# Interface edits in a minibinder against a peptidase M48 domain-containing protein

The starting design was a helical minibinder of 63 residues, modelled against a peptidase M48 domain-containing protein.

Target sequence: MRGSWKIRIIIGLLIAGYTYWQYNSSKEVNKYTGREQAMALEPQEEIAMGLQSRNQMAQQHGGLYPDESAQQTVDRVGKRLVDSSMAAGSEYVYEFHLLADDQTINAFALPGGQIFITYALFSQLETEDQLAGVLGHEIGHVLGRHSSERIADAGLWEGLAQAGSVGADMGGMIANMGQNKLLTNGRDDELESDDLGIRFMMKAGYDPYQMMQVMEILKASAGPNRVPEHKSTHPDPDNRMEKIEASIQKYKTELGL

Starting binder sequence: METFKERLLRSAREAARNGTGKEIKVALAILLSVISKPELRDDPEYLEVVREVVRAHMASASR

Backbone model:
Amino acid sequence: MRGSWKIRIIIGLLIAGYTYWQYNSSKEVNKYTGREQAMALEPQEEIAMGLQSRNQMAQQHGGLYPDESAQQTVDRVGKRLVDSSMAAGSEYVYEFHLLADDQTINAFALPGGQIFITYALFSQLETEDQLAGVLGHEIGHVLGRHSSERIADAGLWEGLAQAGSVGADMGGMIANMGQNKLLTNGRDDELESDDLGIRFMMKAGYDPYQMMQVMEILKASAGPNRVPEHKSTHPDPDNRMEKIEASIQKYKTELGL
Amino acid sequence: METFKERLLRSAREAARNGTGKEIKVALAILLSVISKPELRDDPEYLEVVREVVRAHMASASR
């Protein structure tokens, strides 16, 4: 039985109000970046989630790479980045996993410090500085708490879409707005992780300009399929390279280099 | 052979539809770890799976 349209609007507004209040209640300042973020997970939950997920993630990429020497290189570079930076003081437990997948060029981080690089990517890197760029970027995602923030954002937009459906048949439009916001936030996460990664590299004594070479390797390895023209509305290649250069100059000044 | 995208999305859908709250959180963490990758971030299929897993997560968290 349909209810009064006035009652549906009131219920929709109550759902939206509660959803927004929950989102705002999760806001806190990230003590490593200084940025205020809505966060869906506490650091201990991030750590637990990463530990719980690491074996499944490794299996999806063929398991661990069997050569202990290559894994030891990944461990040494990753540890050097952590130990020389503010990441050393964090609650997180950093583990670096070289995966046997020789087909997928990829690197990624789970919440809490579980960091992965496929052999397909590792084998394309020419220097330890380039490896440091890849791992530093992924450490940046951990310290930036991007997974926790994105889960909170996704919950906000889905809750608002549900409210819009109840009150005014606006759920589809609000869900589309949320998808666009998540994409924008994902691009911002990449830029923040670049900035943090550059700082980690410079503190550890790696050449931060090698991050630009990593970007070129990743571009060349995007595969044979072209990105449609409208997708170029994301941060353009010049903007990302320009921001990397700006981060290097900022940290040269800050660190007296 | 199944591509990384195909494995990712299949696993995530299975978790959303049949998984425990912990399995759903795992799937969500994995999906969001790659949200910025160029080959996925504008892919309508990927984005729809992200929404499906978020809805499942919200439903499991309300219990």

Binder helix 2 supplied much of the interface. Its K22, K25, V26, A29 and I30 lay against a target surface formed by M49, Q52, S53, M57 and P111, while its L28 and L32 met target I151. In the following loop, binder S36 and K37 hydrogen-bonded to target E190 and N106, respectively. Binder helix 4 set L47 against target L183 and gathered R51, V54, R55 and M58 around target E158. From helix 1, binder F4 rested on target H61 and T104, and binder R7 bonded to the backbone of target Q60.

All structures, and all judgements of whether an edit helped, harmed or preserved binding, were computed rather than measured. Each candidate was made from, and compared with, the best design so far, termed the working design.

## 1. Candidate S33N

The predicted effect of S33N on binding, judged against the starting design, was a reduction. Binder S33, in helix 2, had only grazed target M57, F108 and A109. The candidate could not be placed reliably on the target, so the contacts do not explain the result. Serine was retained.

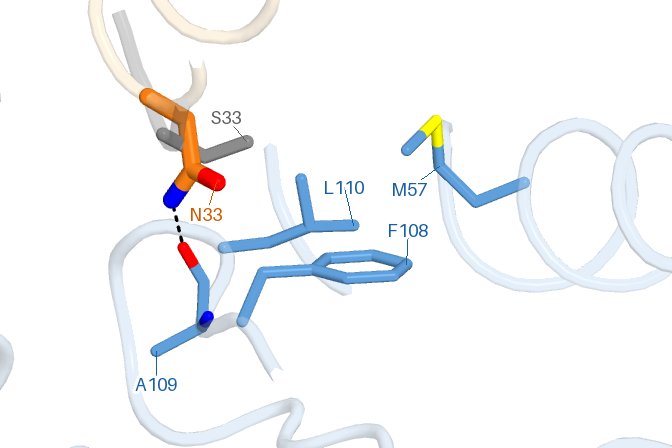
S33N near target M57, F108, A109 and L110, with the old side chain in gray, the new one in orange and target residues in blue. The close-ups each come from a single predicted structure, whose polar contacts are dashed; the text follows the consensus of the predictions, so the two can differ.

## 2. Candidate L47F

The edit L47F was made in helix 4, and the predicted outcome for binding was a large improvement. Leucine had rested on target L183, whereas phenylalanine lay against target Q179 in a shifted pose. Binder K25 gained a salt bridge to target E45 and contact with target L41, although binder R7 and S36 lost hydrogen bonds. The broader ring may have favored a better overall seating. This candidate became the working design.

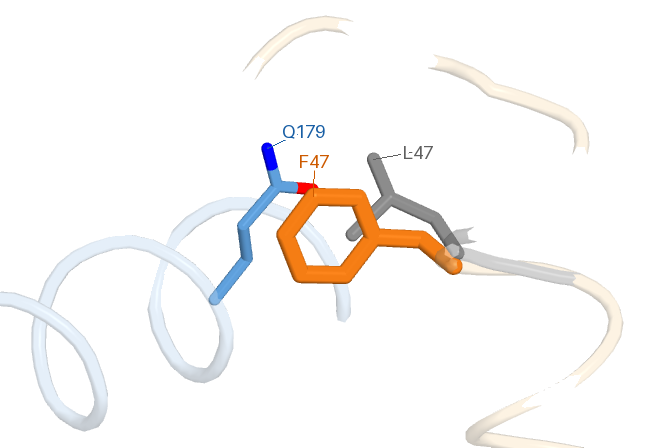
L47F beside target Q179, with the old binder laid onto the new pose.

## 3. Candidate I35L

Under I35L, the predicted affinity moved sharply downward. Binder I35, in helix 2, had spanned target L182 and L183, but leucine reached only the former. The pose shifted, and binder K37 lost a salt bridge to target E229. As the two side chains are isomers, this hydrophobic patch appeared sensitive to shape. The edit was discarded.

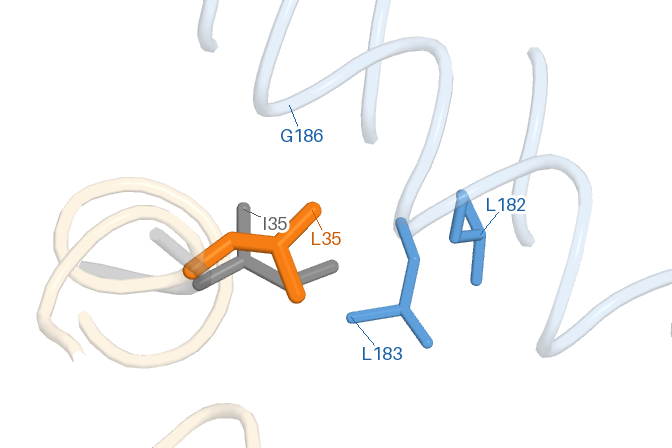
I35L near target L182, L183 and G186, with the old binder laid onto the new pose.

## 4. Candidate V34Q

With V34Q, modelled target engagement improved relative to the working design. Valine at this helix 2 position had made no persistent target contact, and glutamine only brushed target N106 and F108. An amide may suit the partly polar edge of the interface, but such faint contacts leave the gain largely unexplained. V34Q was carried forward with L47F.

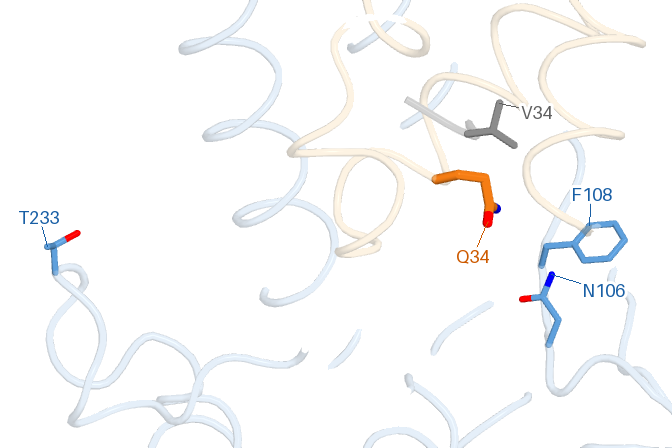
V34Q near target N106, F108 and T233.

## 5. Candidate K22Q

Judged against the working design, the computed effect of K22Q on binding was an improvement. Binder K22, in helix 2, had by then scarcely reached target Q52. Glutamine hydrogen-bonded to that residue and settled against target M49. Its amide can both donate and accept hydrogen bonds, which plausibly suited a glutamine partner. The edit was kept.

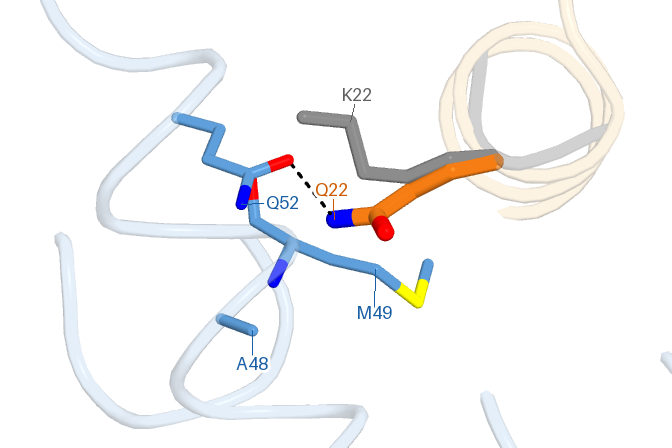
K22Q with target A48, M49 and Q52.

## 6. Candidate R51S

Helix 4 received the edit R51S, and predicted binding declined. Arginine had formed a salt bridge with target E158 and leaned on target A175. Serine still hydrogen-bonded to the glutamate, but a short, neutral side chain apparently could not replace the charge pairing and reach. Arginine was retained.

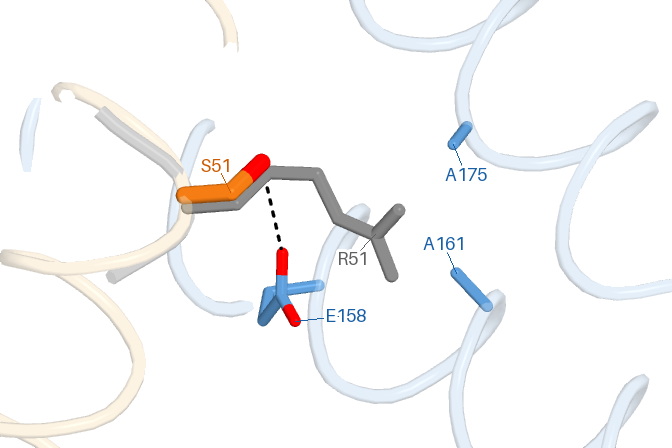
R51S with target E158, A161 and A175.

## 7. Candidate R41V

Under R41V, the expected affinity stayed about the same. Binder R41, in helix 3, had only skimmed target L183. Valine made fuller contact there, and binder K25 added packing against target E45. These additions brought no evident benefit, suggesting a peripheral position, and the working design was unchanged.

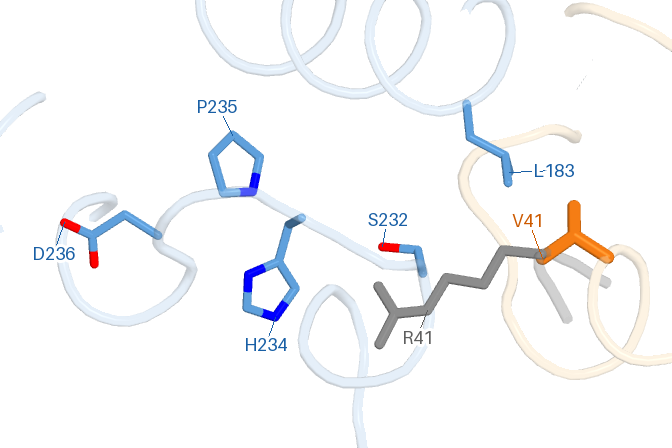
R41V near target L183, S232, H234, P235 and D236.

## 8. Candidate F4I

Target engagement was predicted to be reduced by F4I. The ring of binder F4, in helix 1, had rested on target T104, whereas the shorter isoleucine found no lasting partner. Binder S36 and K37 also lost hydrogen bonds to the target G186 backbone and target N106, despite new contacts along helix 2. The ring may help to steady this side of the interface, and it was retained.

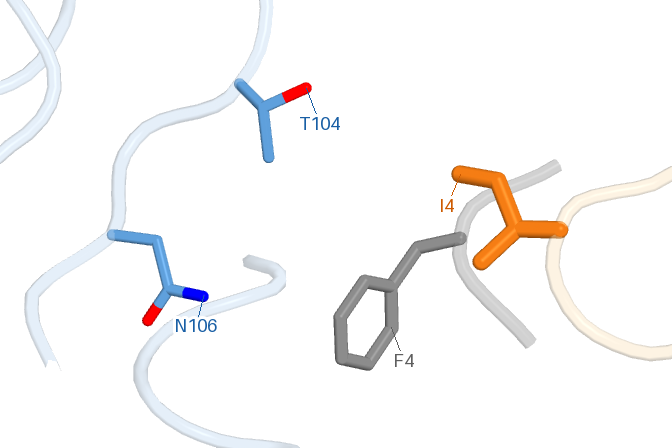
F4I near target T104 and N106.

## 9. Candidate K25H

The modelled effect of K25H on binding was a reduction. Binder K25, in helix 2, had paired with target E45 while lying along target M49. Histidine touched target L41 and M49 but made no salt bridge, probably because it is shorter and mostly uncharged. The edit was not kept.

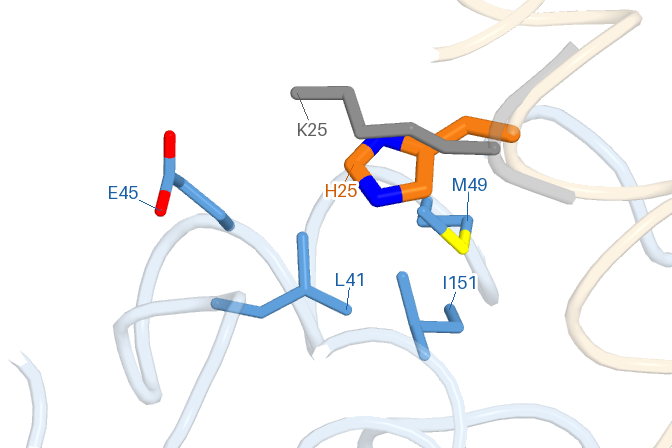
K25H with target L41, E45, M49 and I151.

## 10. Candidate K37L

The edit K37L was made in the loop after helix 2, and the computed outcome for binding was a decline. Leucine stayed against target N106 but could not supply lysine's hydrogen bond. Binder Q34 took up a bond to that asparagine, while binder S36 lost its bond to the target G186 backbone. The loop's polar contacts thus seemed to matter, and lysine was retained.

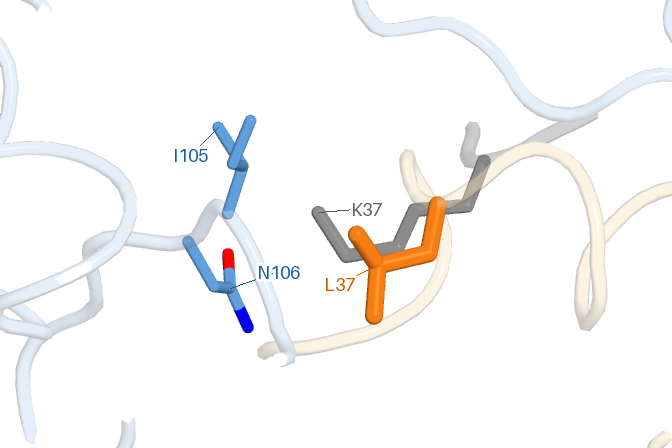
K37L beside target I105 and N106.

## 11. Candidate L28G

Under L28G, the predicted affinity fell steeply. Binder L28, in helix 2, had packed against target I151, which glycine hardly reached. Removing the side chain probably cost hydrophobic burial, and glycine may also have loosened the helix. The edit was discarded.

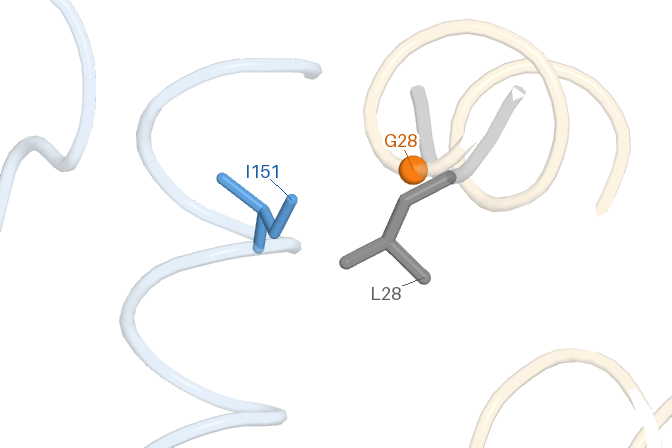
L28G beside target I151.

## 12. Candidate A29L

With A29L, computed target engagement was greatly reduced relative to the working design. Binder A29, in helix 2, had sat against target P111. Leucine also touched target M49 and L110, but binder I30 lost contact with target L110, and binder S36 lost its bond to target G186. The larger residue probably crowded a closely fitted site. Alanine was retained.

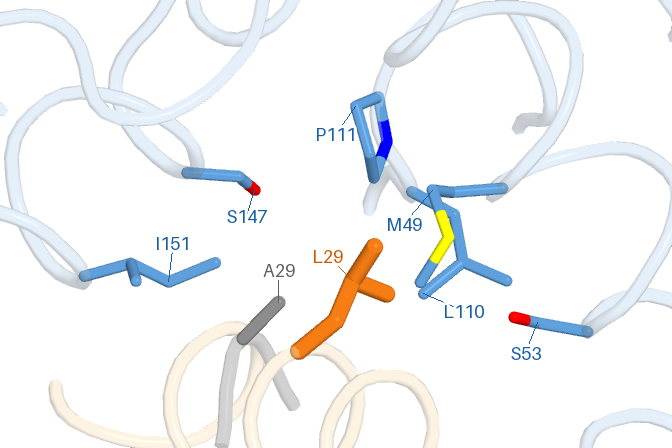
A29L among target M49, S53, L110, P111, S147 and I151.

## 13. Candidate V54K

The predicted effect of V54K on binding was a large reduction. Binder V54, in helix 4, had nestled against target A154 and E158. Lysine kept only the alanine contact and made no salt bridge, while binder R51 lost its bridge to target E158 and binder R55 its packing there. The site appeared to need a compact nonpolar residue despite the nearby negative charge. The edit was not kept.

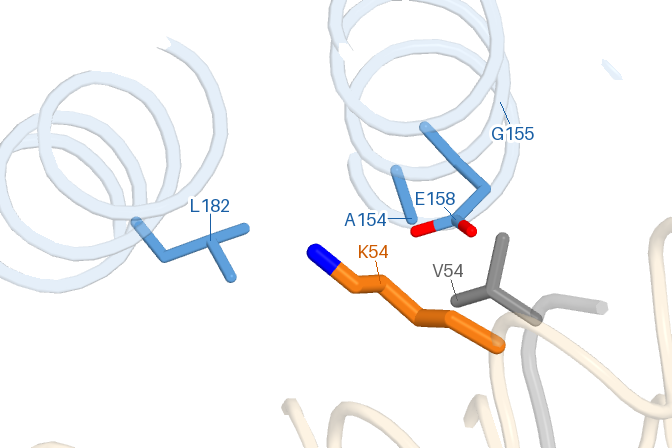
V54K with target A154, G155, E158 and L182.

## 14. Candidate Q22R/I30M

The edits Q22R/I30M were made together in helix 2, and predicted binding improved. Arginine preserved glutamine's contact with target M49 and hydrogen bond to target Q52, adding packing on target A48 and Q52 and a salt bridge to target E45. Methionine kept isoleucine's contacts with target M57 and L110 and extended to target F108. Either longer side chain could have contributed, as neither was tested alone. Both entered the working design.

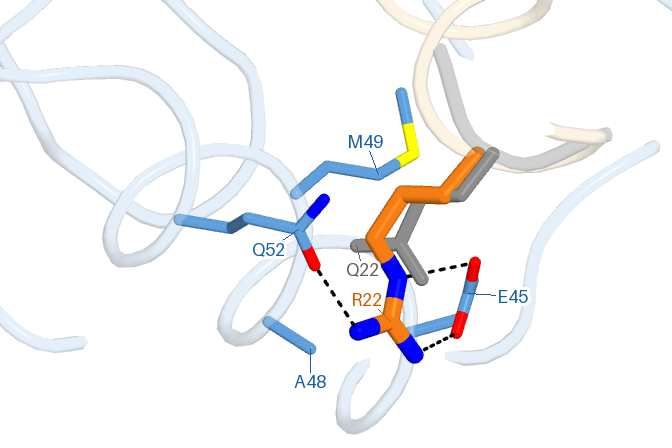
Q22R with target E45, A48, M49 and Q52.

## 15. Candidate H57W

Under H57W, the modelled affinity was essentially unmoved. Binder H57, in helix 4, had touched target I151. Tryptophan held that contact and reached target A40, but binder R7 lost a hydrogen bond to target H61. The gain and loss may have offset each other, and histidine was retained.

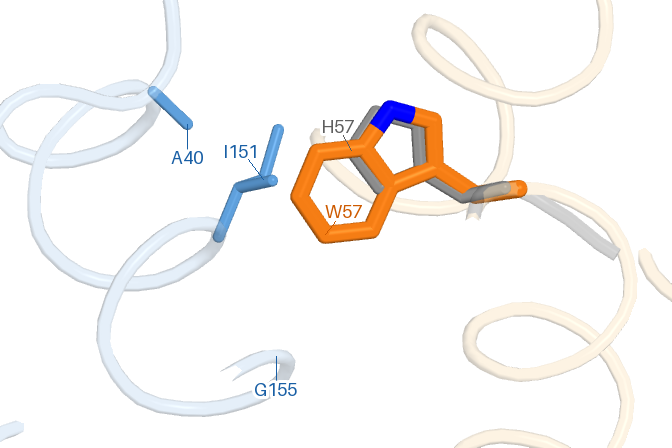
H57W near target A40, I151 and G155.

## 16. Candidate V26W

Predicted target engagement was lower with V26W than in the working design. Binder V26, in helix 2, had fitted against target M49 and S53. Tryptophan left the former, hydrogen-bonded to the latter and reached target M57 and L110. However, binder R7 lost its bonds to target Q60 and H61, and binder R22 its salt bridge to target E45, suggesting that the bulky ring disturbed the wider fit. Valine was retained.

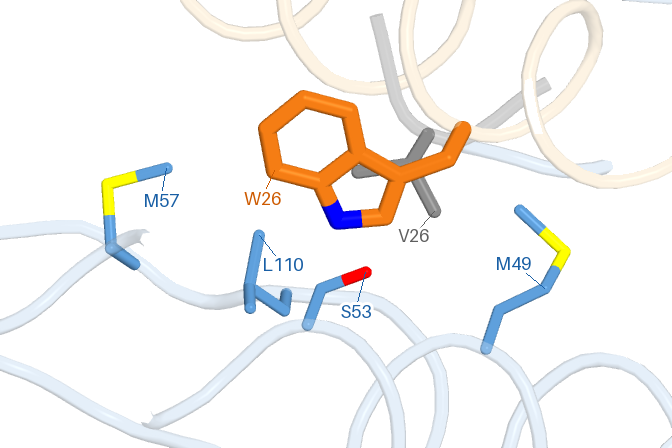
V26W with target M49, S53, M57 and L110.

## 17. Candidate R22G/R41F

The computed effect of R22G/R41F on binding was a large reduction. Glycine gave up all of binder R22's contacts with target E45, A48, M49 and Q52. In helix 3, phenylalanine kept arginine's contact with target L183 and added target V227. The pose shifted, with helix 1 gaining contacts at target Q60 and binder K25 losing its salt bridge. Since binder position 41 had tolerated valine, R22G was the likelier cause, although it was not isolated. Neither edit was kept.

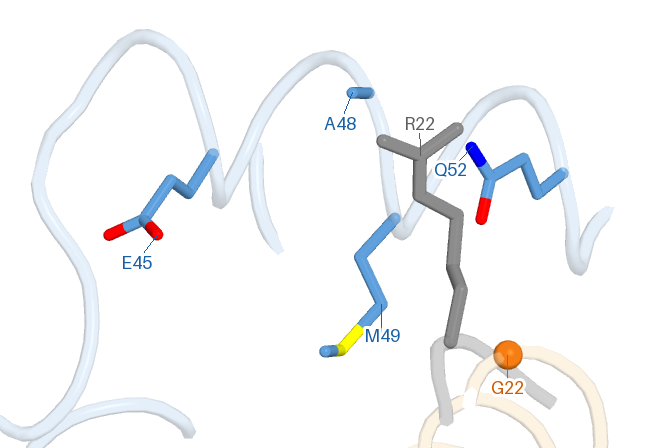
R22G near target E45, A48, M49 and Q52.

## 18. Candidate I35W/F47I

The binder received I35W/F47I, and predicted binding declined sharply. In helix 2, tryptophan kept isoleucine's contacts with target L182 and L183 and added target G186. In helix 4, isoleucine held target Q179 but lost phenylalanine's contact with target L183. Binder R7, S36 and K37 all lost hydrogen bonds. Crowding by tryptophan, loss of the phenyl ring or both may have been responsible. Both edits were discarded.

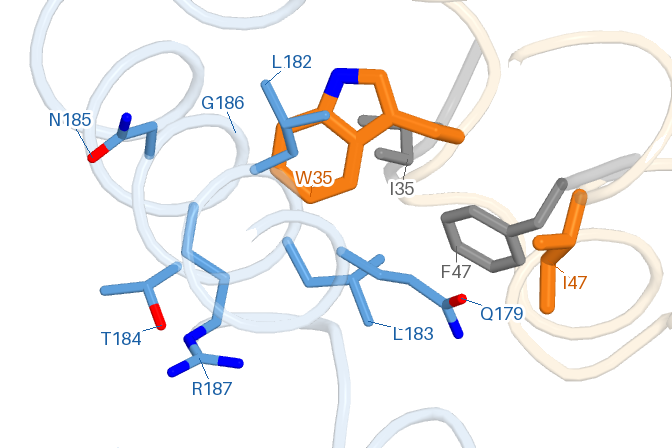
I35W/F47I with target Q179, L182, L183, G186 and neighboring residues.

## Final design and target preferences

The best design overall was candidate 14, which carried K22R/I30M/V34Q/L47F relative to the start. It was predicted to bind far better than the starting design, and its interface was modelled with confidence.

Final binder sequence: METFKERLLRSAREAARNGTGREIKVALAMLLSQISKPELRDDPEYFEVVREVVRAHMASASR

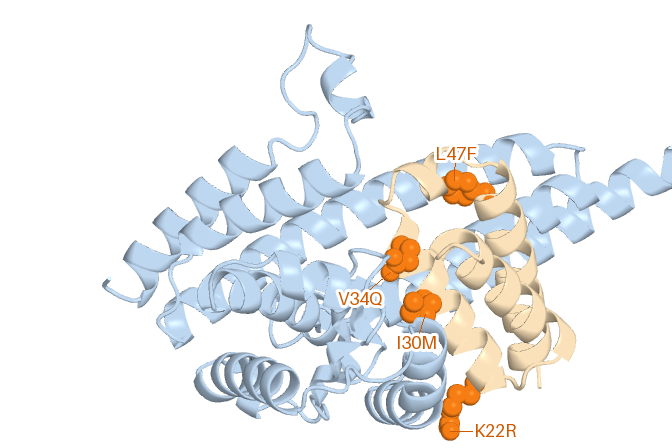
The final complex, with the target in pale blue, the binder in pale orange and side chains that differ from the start as orange spheres.

The predictions favor a closely fitted nonpolar face on binder helix 2. This means compact V26 and A29 against target M49, S53 and P111, leucine at binder position 28 against target I151, and isoleucine at binder position 35 across target L182 and L183. Phenylalanine is favored at binder position 4, near target T104, and at binder position 47, against target Q179 and L183. Binder M30 was beneficial in combination with R22, and binder Q34 was preferred to valine for unclear reasons.

Around this face, the predictions favor long polar side chains: binder R22 and K25 toward target E45, binder K37 toward target N106, and binder R51 toward target E158, with a small nonpolar residue at binder position 54. They argue against added bulk at binder positions 26 and 29, glycine in place of contacting helix residues, lysine at position 54 and the removal of salt bridges. Extra contacts at binder positions 41 and 57 offered no predicted advantage.